# Mutating a helical minibinder against H/ACA ribonucleoprotein complex subunit 2

The target is subunit 2 of the H/ACA ribonucleoprotein, a complex that converts uridine to pseudouridine in RNA.

Target sequence: MTKEKKPKMSLGEEADQSVIEPSDQPQPSYEERCKFLNPIAAPLAGRKLTKKIYKLIKKSAKQPKFWSGLKDVQKRLRLETTGLVIFAGDVLPIDIYSHLPAVCEDRDIPYCYVPSKDDLGTAMGVKRSVICVFIGLNDGLQEAYDEVASEIGSLPKTFE

The starting design is a helical minibinder of 63 residues: LEEAERAFRRHLSGSLMSRMYYYFLRAYRRRSERLFRYLLRLFRALGYYEVYREVYRVYREVQ

Predicted complex (target, then binder):
């Protein structure tokens, strides 16, 4: 009875490997994620739209017309006439990306914020934060893309 | 516009000045309420209240 206790009690060591699997951990609520929004994180996607955006991102990240990160998103905004831009709302300092919403407004590209850069990364299937993405229209995703684009366009734009 | 340009120069520098003044001029030229609204939100958030005030005056003039 004594020998098996030691090997079967591989206490935190295997748990350290299991902790690397983030899908098993409790996730912060939408409200908890919103606590760290920066002052320019508007328009902000509500809970329901945020889930739809993450689903579209998961599908689009496997397709050719999907870009992430400041450099690639800025390049796409210069080159493309259509698309959707999603920003993470918890990015500081805001100077990092504050010119990109101006480009979107000037070019009439739909954009919005989601609460968390970590959740953007998770939606893409990467283990790092992602601060912004550009979603093009990919084959087979027309309906999901159009739904998200329409809901982004309906979000209130506020001067405040 | 000269008053707004001076406010931008007083409070912004480097690439931020160049980018934001460009979009201010775009907003004026295009009469773009969306772009003015963003710029006003940005300058309020950054605490550039003189720039905010001058952009707001121009915004009111083009409505």
């Amino acid at each position: 009875m004594t020998k098996e206790k030691k090997p079967k009690m591989s206490l935190g060591e295997e748990a350290d490997q299991s902790v690397i699997e983030p899908s098993d951990q409790p996730q912060p609520s939408y409200e908890e994620r919103c606590k760290f929004l920066n002052p320019i994180a508007a328009p902000l996607a509500g809970r329901k739209l945020t889930k739809k955006i993450y689903k579209l991102i998961k599908k689009s990240a496997k397709q050719p017309k999907f870009w992430s990160g400041l450099k690639d998103v800025q390049k796409r905004l210069r080159l493309e006439t259509t698309g959707l831009v999603i920003f993470a709302g918890d990015v500081l300092p805001i100077d990092i990306y504050s010119h990109l919403p101006a480009v979107c407004e000037d070019r009439d590209i739909p954009y919005c914020y989601v609460p968390s850069k970590d959740d953007l990364g998770t939606a893409m299937g990467v283990k790092r934060s992602v601060i912004c993405v550009f979603i093009g229209l990919n084959d087979g995703l027309q309906e999901a893309y159009d739904e998200v684009a329409s809901e982004i366009g309906s979000l209130p734009k506020t001067f405040e | 516009l000269e008053e707004a340009e001076r406010a931008f120069r007083r409070h912004l520098s480097g690439s931020l000045m160049s980018r934001m003044y460009y979009y201010f001029l775009r907003a004026y030229r295009r009469r773009s309420e969306r772009l003015f609204r963003y710029l006003l939100r940005l300058f309020r958030a950054l605490g550039y209240y003189e720039v905010y005030r001058e952009v707001y005056r121009v915004y009111r003039e083009v409505q």

The site centres on a helical stretch of the target running from Ile94 to Asp106, with the acidic Glu105, Asp106 and Asp108 around its far end. Beside it lie two target loops, one carrying Pro39, Ile40 and Ala42, the other Lys157, Thr158 and Phe159. The binder meets this surface mainly through its second and third helices.

All structures and effects described here come from computation, and none has been measured experimentally. Each round is compared with the parent sequence, the best design so far, and its mutations are dropped unless they improve on it. Mutated positions always belong to the binder.

## Histidine in place of Arg19, tryptophan in place of Arg41

This pair is worth a look, because it is predicted to impair binding. His19 keeps the hydrogen bond to target His99. Trp41 spreads over target Ile40, Ala42, Thr158 and Phe159 and still bonds to Thr158, but the arginine's hydrogen bond to the Ala42 backbone disappears. So does the bond from binder Tyr38 to target Ser98, suggesting that the extra packing comes at a polar cost.

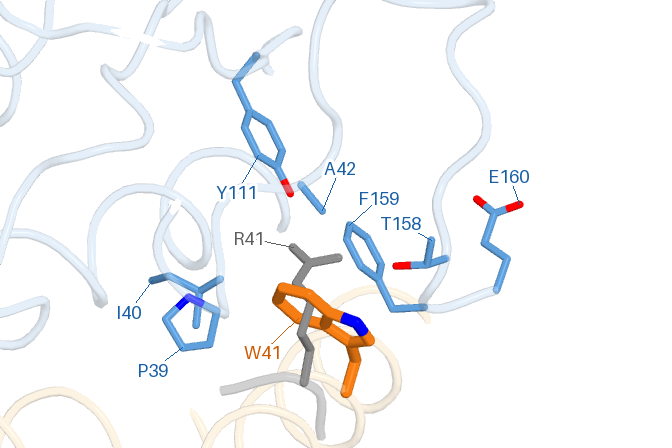
Tryptophan in place of Arg41 near target Ala42, Thr158 and Phe159, with the old side chain gray, the new one orange and target residues blue. Each close-up shows one of several predicted models, with close polar atoms joined by dashes; the text goes by what most predictions agree on, which may be fewer bonds.

## Leucine in place of Ala45, methionine in place of Tyr52

The expected effect of these mutations on affinity is detrimental. Ala45 rests against target Pro39, whereas the larger leucine only grazes Pro39 and Ile40, perhaps because it cannot settle into the same space. Met52 also gives up the tyrosine's faint contact with target Phe159.

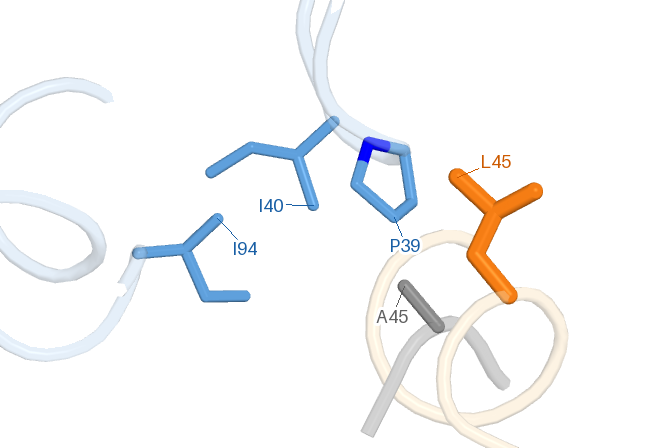
Leucine in place of Ala45, beside target Pro39, Ile40 and Ile94.

## Tyrosine in place of Arg30

In this binder, tyrosine at position 30 leaves predicted binding essentially unaltered. The arginine's salt bridge and backbone hydrogen bond with target Asp106 both vanish, and the tyrosine finds no lasting partner. Binder Arg26 also pairs with Asp106, which may make Arg30 dispensable.

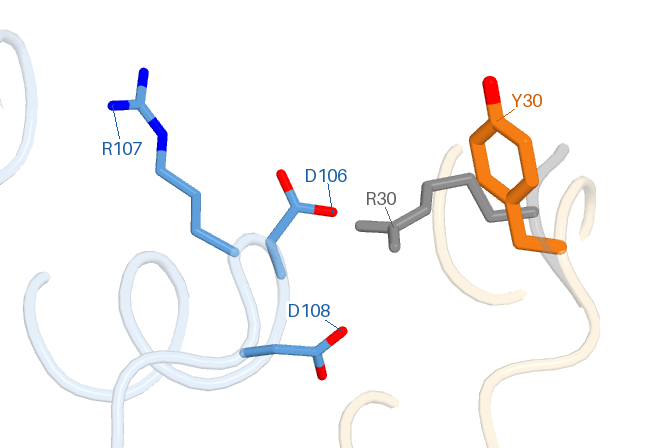
Tyrosine in place of Arg30, near target Asp106 and Asp108.

## Asparagine in place of His11, lysine in place of Arg30, isoleucine in place of Leu40

Modelled engagement of the target by this triple variant persists about unchanged. Position 11 makes no stable contact either way, Lys30 reproduces the arginine's bonds to target Asp106, and Ile40 lies against target Phe159 as the leucine does. The chemistry at the interface is conserved.

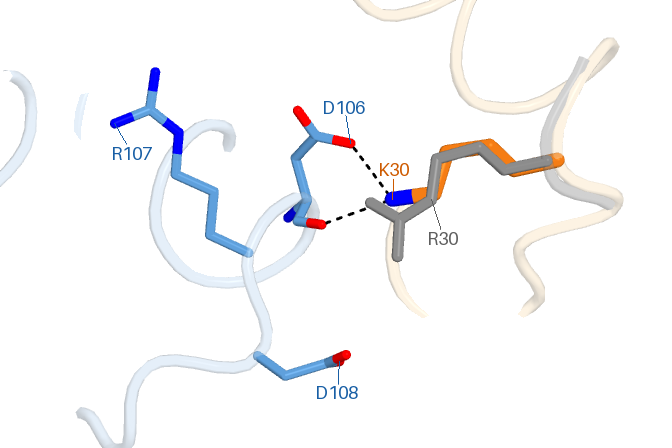
Lysine in place of Arg30, near target Asp106 and Asp108.

## Lysine in place of Ser32

This mutation merits attention, because it is predicted to improve binding. The serine, in the loop between the second and third helices, has no steady hold on the target. Lysine reaches target Asp106, packing against it and hydrogen-bonding to its backbone, and forms a salt bridge with Asp108. A long cationic side chain evidently suits this acidic patch, even though binder Arg30 loses its own salt bridge. Lys32 enters the parent sequence.

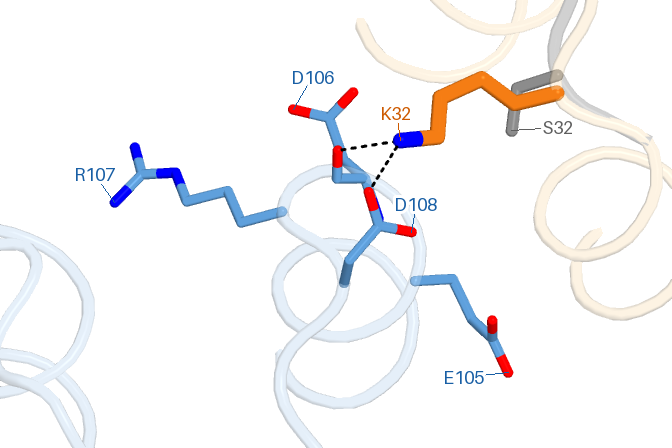
Lysine in place of Ser32, with target Glu105, Asp106 and Asp108.

## Tyrosine in place of Leu16, phenylalanine in place of Leu42, alanine in place of Leu46

The computed effect of the three on affinity is unfavourable. Tyr16 turns a marginal contact into packing on target Asp95, and Phe42 touches target Ile94 as well as Ser98. Ala46, however, no longer reaches Ile94. Losing that hydrophobic contact is a plausible cause, although the aromatic additions may contribute.

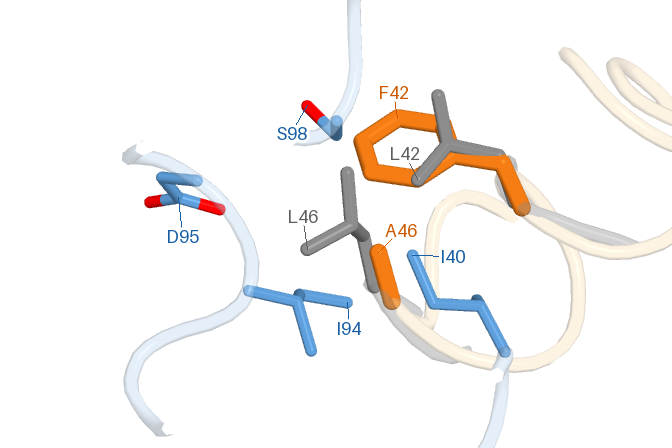
Phenylalanine in place of Leu42 and alanine in place of Leu46, near target Ile94 and Ser98.

## Alanine in place of Arg37

In this binder, alanine at position 37 is not expected to alter binding appreciably. It still touches target Phe159, so the arginine's length and charge seem to add little.

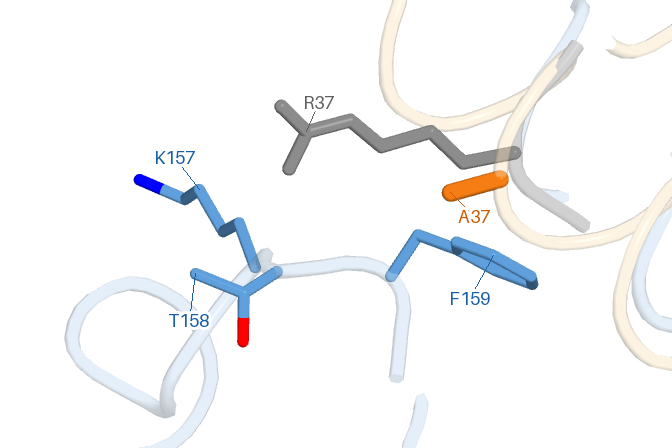
Alanine in place of Arg37, beside target Lys157, Thr158 and Phe159.

## Phenylalanine in place of Met20

Predicted engagement of the target by the Phe20 variant holds steady. The ring keeps the contact with target His99 and exchanges Ala102 for Ser98, apparently an even trade between hydrophobic side chains.

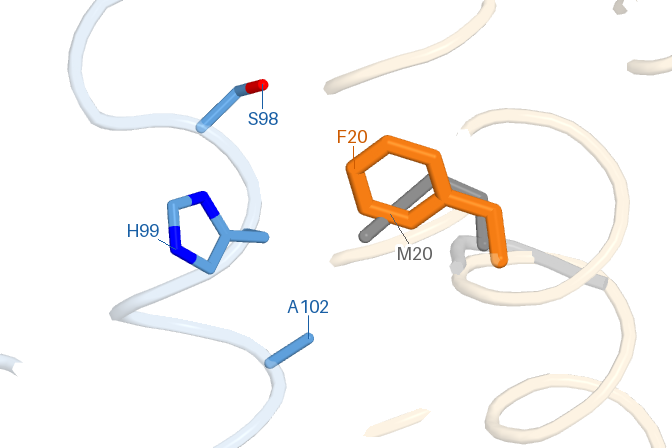
Phenylalanine in place of Met20, with target Ser98, His99 and Ala102.

## Phenylalanine in place of Tyr38

This mutation is instructive, because it is predicted to impair binding. The ring stays on target Pro101 and Ala102, but removing the hydroxyl abolishes the hydrogen bond to the Ser98 backbone, and the contact with target Ile40 passes to binder Leu42. The polar tip probably helps to seat a ring here.

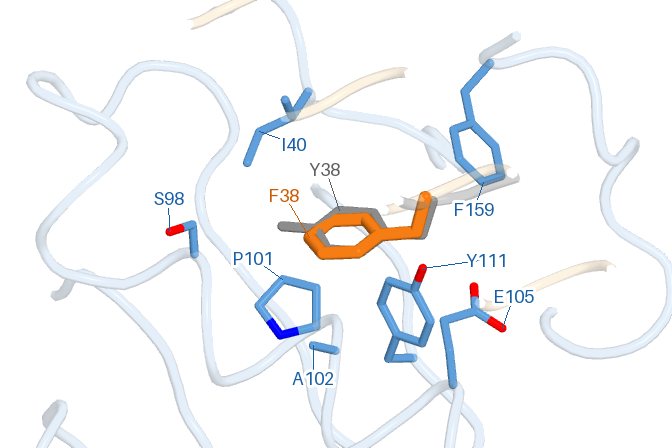
Phenylalanine in place of Tyr38, near target Ser98, Pro101 and Ala102.

## Threonine in place of Arg19, methionines in place of Tyr38 and Arg41

Little or no effect on affinity is expected from this combination. Thr19 scarcely reaches target His99, and both methionines forfeit hydrogen bonds to the target backbone. In return, Met38 packs on target Pro101, Ala102 and Glu105, and Met41 on Ile40, Ala42 and Phe159. Flexible hydrophobic packing may offset the lost bonds, so the link to Ser98 is not indispensable.

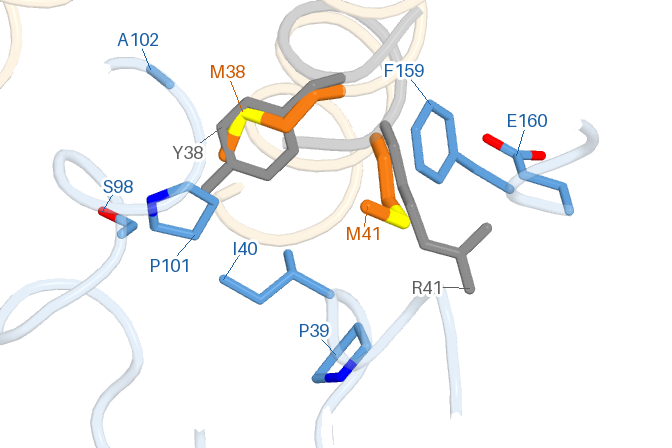
Methionines in place of Tyr38 and Arg41, among target Ile40, Ala42, Pro101, Ala102 and Phe159.

## Glutamate in place of Leu16, phenylalanine in place of Tyr23

In this binder, the pair makes no clear difference to modelled binding. Phe23 covers target Ala102, Val103 and Asp106 just as tyrosine does, implying that the ring is what matters. Glu16 brings a like charge near target Asp95 without an evident penalty.

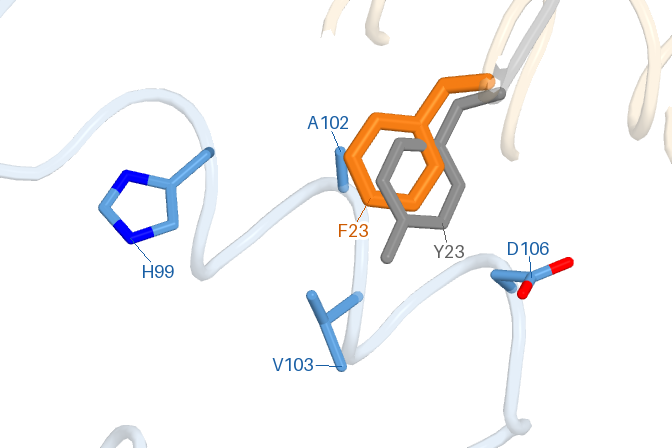
Phenylalanine in place of Tyr23, against target Ala102, Val103 and Asp106.

## Arginine in place of Glu5, lysine in place of Arg30

Computed engagement of the target by this variant intensifies. Arg30 has had no stable contact since Lys32 arrived, and Lys30 restores a salt bridge to target Asp106. Position 5 stays clear of the target, though its charge reversal could favour an acidic site from a distance. Lys30 brought no gain in its earlier combination, so credit cannot be assigned to it alone. Both mutations join the parent sequence.

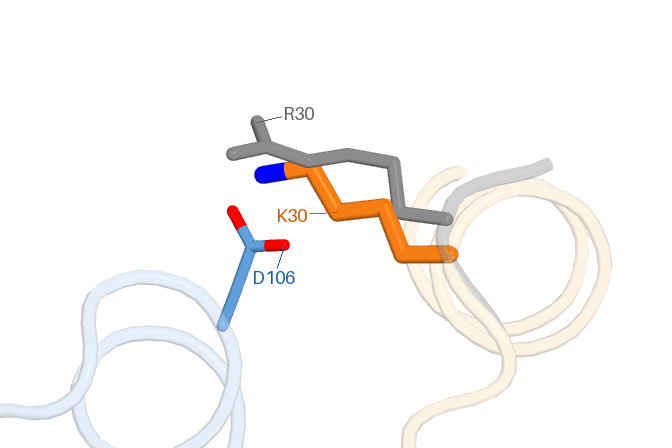
Lysine in place of Arg30, with target Asp106.

## Methionine in place of Ala45

This mutation deserves a look, because it is predicted to impair binding severely. Methionine touches target Pro39, as alanine does, but binder Met20 loses target Ala102 and binder Arg41 loses its packing on target Ile40. These wider losses suggest that bulk here shifts the binder on its site.

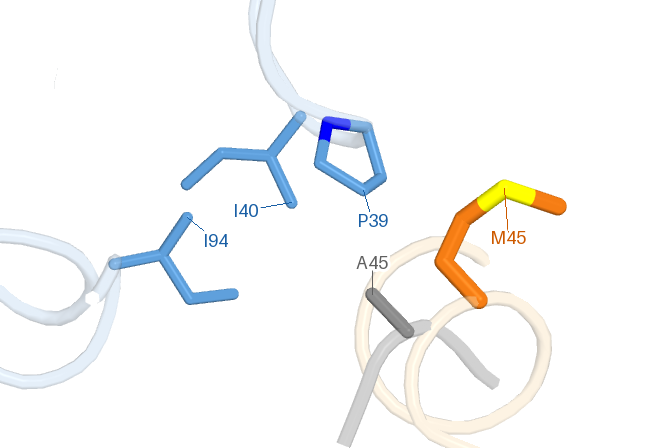
Methionine in place of Ala45, beside target Pro39, Ile40 and Ile94.

## Phenylalanine in place of Tyr23, aspartate in place of Glu33, valine in place of Tyr38

The predicted effect of this set on affinity is detrimental. Phe23 retains its contacts, while Asp33 loses a faint one with target Lys157. Val38 packs on target Pro101, Ala102 and Glu105 but lets go of Ile40 and the Ser98 backbone, and both binder lysines, 30 and 32, loosen their hold on target Asp106. Valine is a likely contributor, lacking both tyrosine's hydroxyl and methionine's reach.

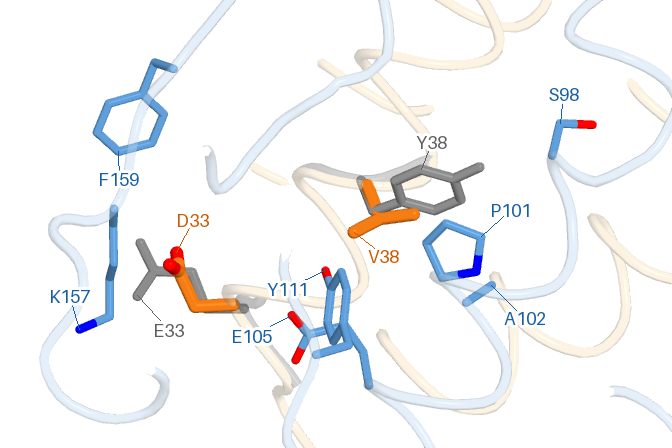
Valine in place of Tyr38 and aspartate in place of Glu33, near target Pro101, Ala102, Glu105 and Lys157.

## Asparagine in place of Arg26, histidine in place of Arg37, phenylalanine in place of Ala45

In this binder, these mutations reduce predicted binding. Asn26 trades the salt bridge with target Asp106 for a hydrogen bond, and His37 moves from target Phe159 to Thr158. Phe45 contacts target Pro39, Ile40 and Ile94, but binder Arg41 loses its hold on the first two. Crowding at position 45 is again plausible, though the lost salt bridge may also matter.

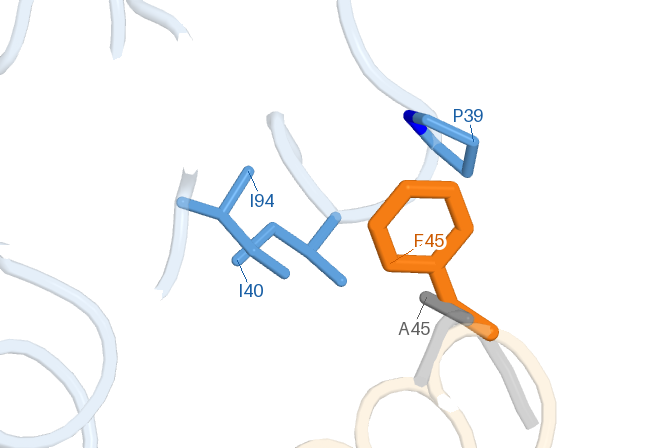
Phenylalanine in place of Ala45, with target Pro39, Ile40 and Ile94.

## Glutamate in place of Ser15, leucine in place of Arg37, histidine in place of Tyr38

Modelled engagement of the target by this variant strengthens. His38 preserves the hydrogen bond to the target Ser98 backbone and the packing on Pro101 and Ala102 with a smaller ring. Leu37 lies against target Lys157 as well as Phe159, and position 15 remains out of contact. Binder Leu40, Arg41 and Leu42 gain packing, although Leu35 and Arg41 each lose a contact. The third helix may sit more snugly, but no single mutation can be credited. All three pass into the parent sequence.

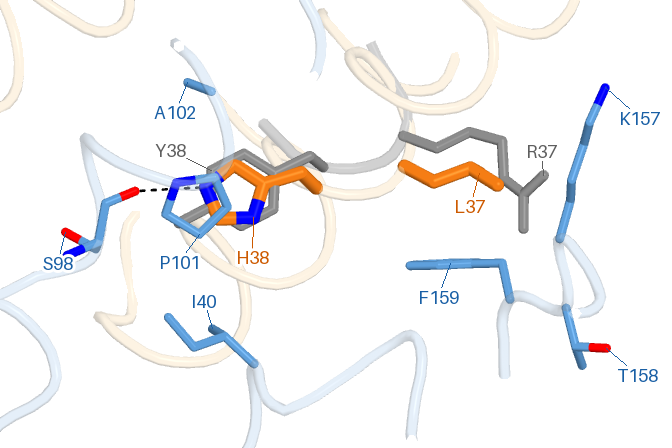
Histidine in place of Tyr38 and leucine in place of Arg37, near target Ser98, Pro101, Lys157 and Phe159.

## Phenylalanines in place of Leu40 and Leu46

This pair is of interest, because it is predicted to impair binding sharply. Phe40 stays on target Phe159, and Phe46 adds target Asp95 to its contact with Ile94, while binder Arg41 loses Phe159. The rings may be too bulky, but these modest contact changes do not explain so large a decline.

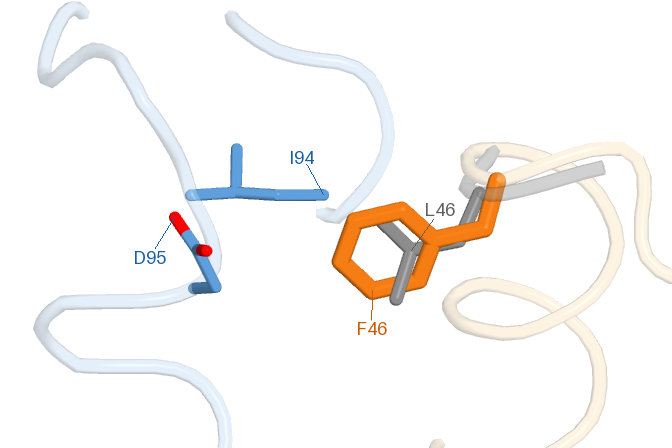
Phenylalanine in place of Leu46, with target Ile94 and Asp95.

## Isoleucine in place of Arg34, glutamate in place of Arg41, isoleucine in place of Leu46

The expected effect of these mutations on affinity is strongly detrimental. The variant cannot be placed reliably on the target, so its contacts are unknown. In the parent sequence, Arg34 forms a salt bridge with target Glu105, Arg41 bonds to the target Thr158 backbone, and Leu46 packs on target Ile94. Altering all three while removing positive charge probably undermines the third helix's grip.

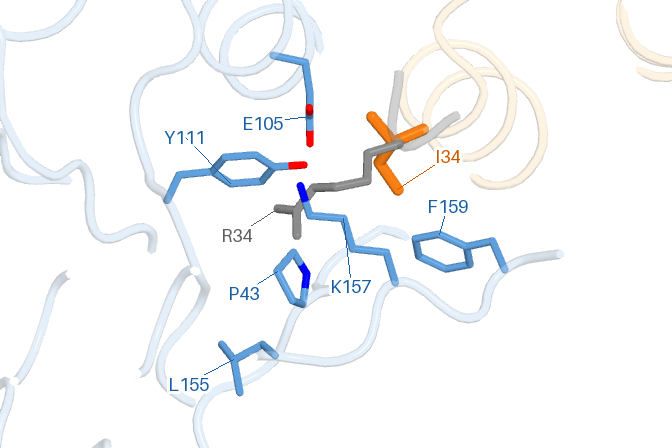
Isoleucine in place of Arg34, near target Glu105, Lys157 and Phe159.

## The resulting design

The best design overall carries Arg5, Glu15, Lys30, Lys32, Leu37 and His38. It is predicted to bind far better than the starting design, with a confidently modelled interface.

Final sequence: LEEARRAFRRHLSGELMSRMYYYFLRAYRKRKERLFLHLLRLFRALGYYEVYREVYRVYREVQ

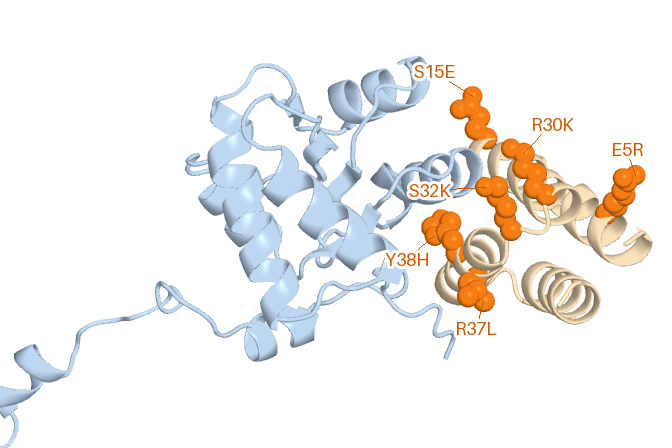
The final complex, with the target pale blue, the binder pale orange and side chains that differ from the start as orange spheres.

## What the target wants from a binder

The predictions favour positive charge facing the target's acidic patch. Binder Lys32 has the clearest support, reaching target Asp106 and Asp108, while Arg26 and Arg34 pair with Asp106 and Glu105. Position 30 is less critical, and its salt bridge does not persist in the final model.

Along the target helix, they favour a hydrophobic residue at binder position 20, an aromatic ring at 23, and a ring at 38 that can hydrogen-bond to the Ser98 backbone, such as histidine or tyrosine. Methionine at 38 is tolerated in one combination, whereas variants with phenylalanine or valine fare worse.

Toward the target loops, the favoured arrangement has aliphatic side chains at binder positions 37 and 40 against Phe159, a long flexible one such as arginine at 41, and leucines at 42 and 46 against Ile94. Position 45, facing target Pro39, is best left as alanine, since every larger residue tried accompanies weaker predicted binding. Replacing Leu46, putting tryptophan or glutamate at 41, and adding aromatic bulk at 40 or 42 also look unwise, although that evidence comes only from combined mutations.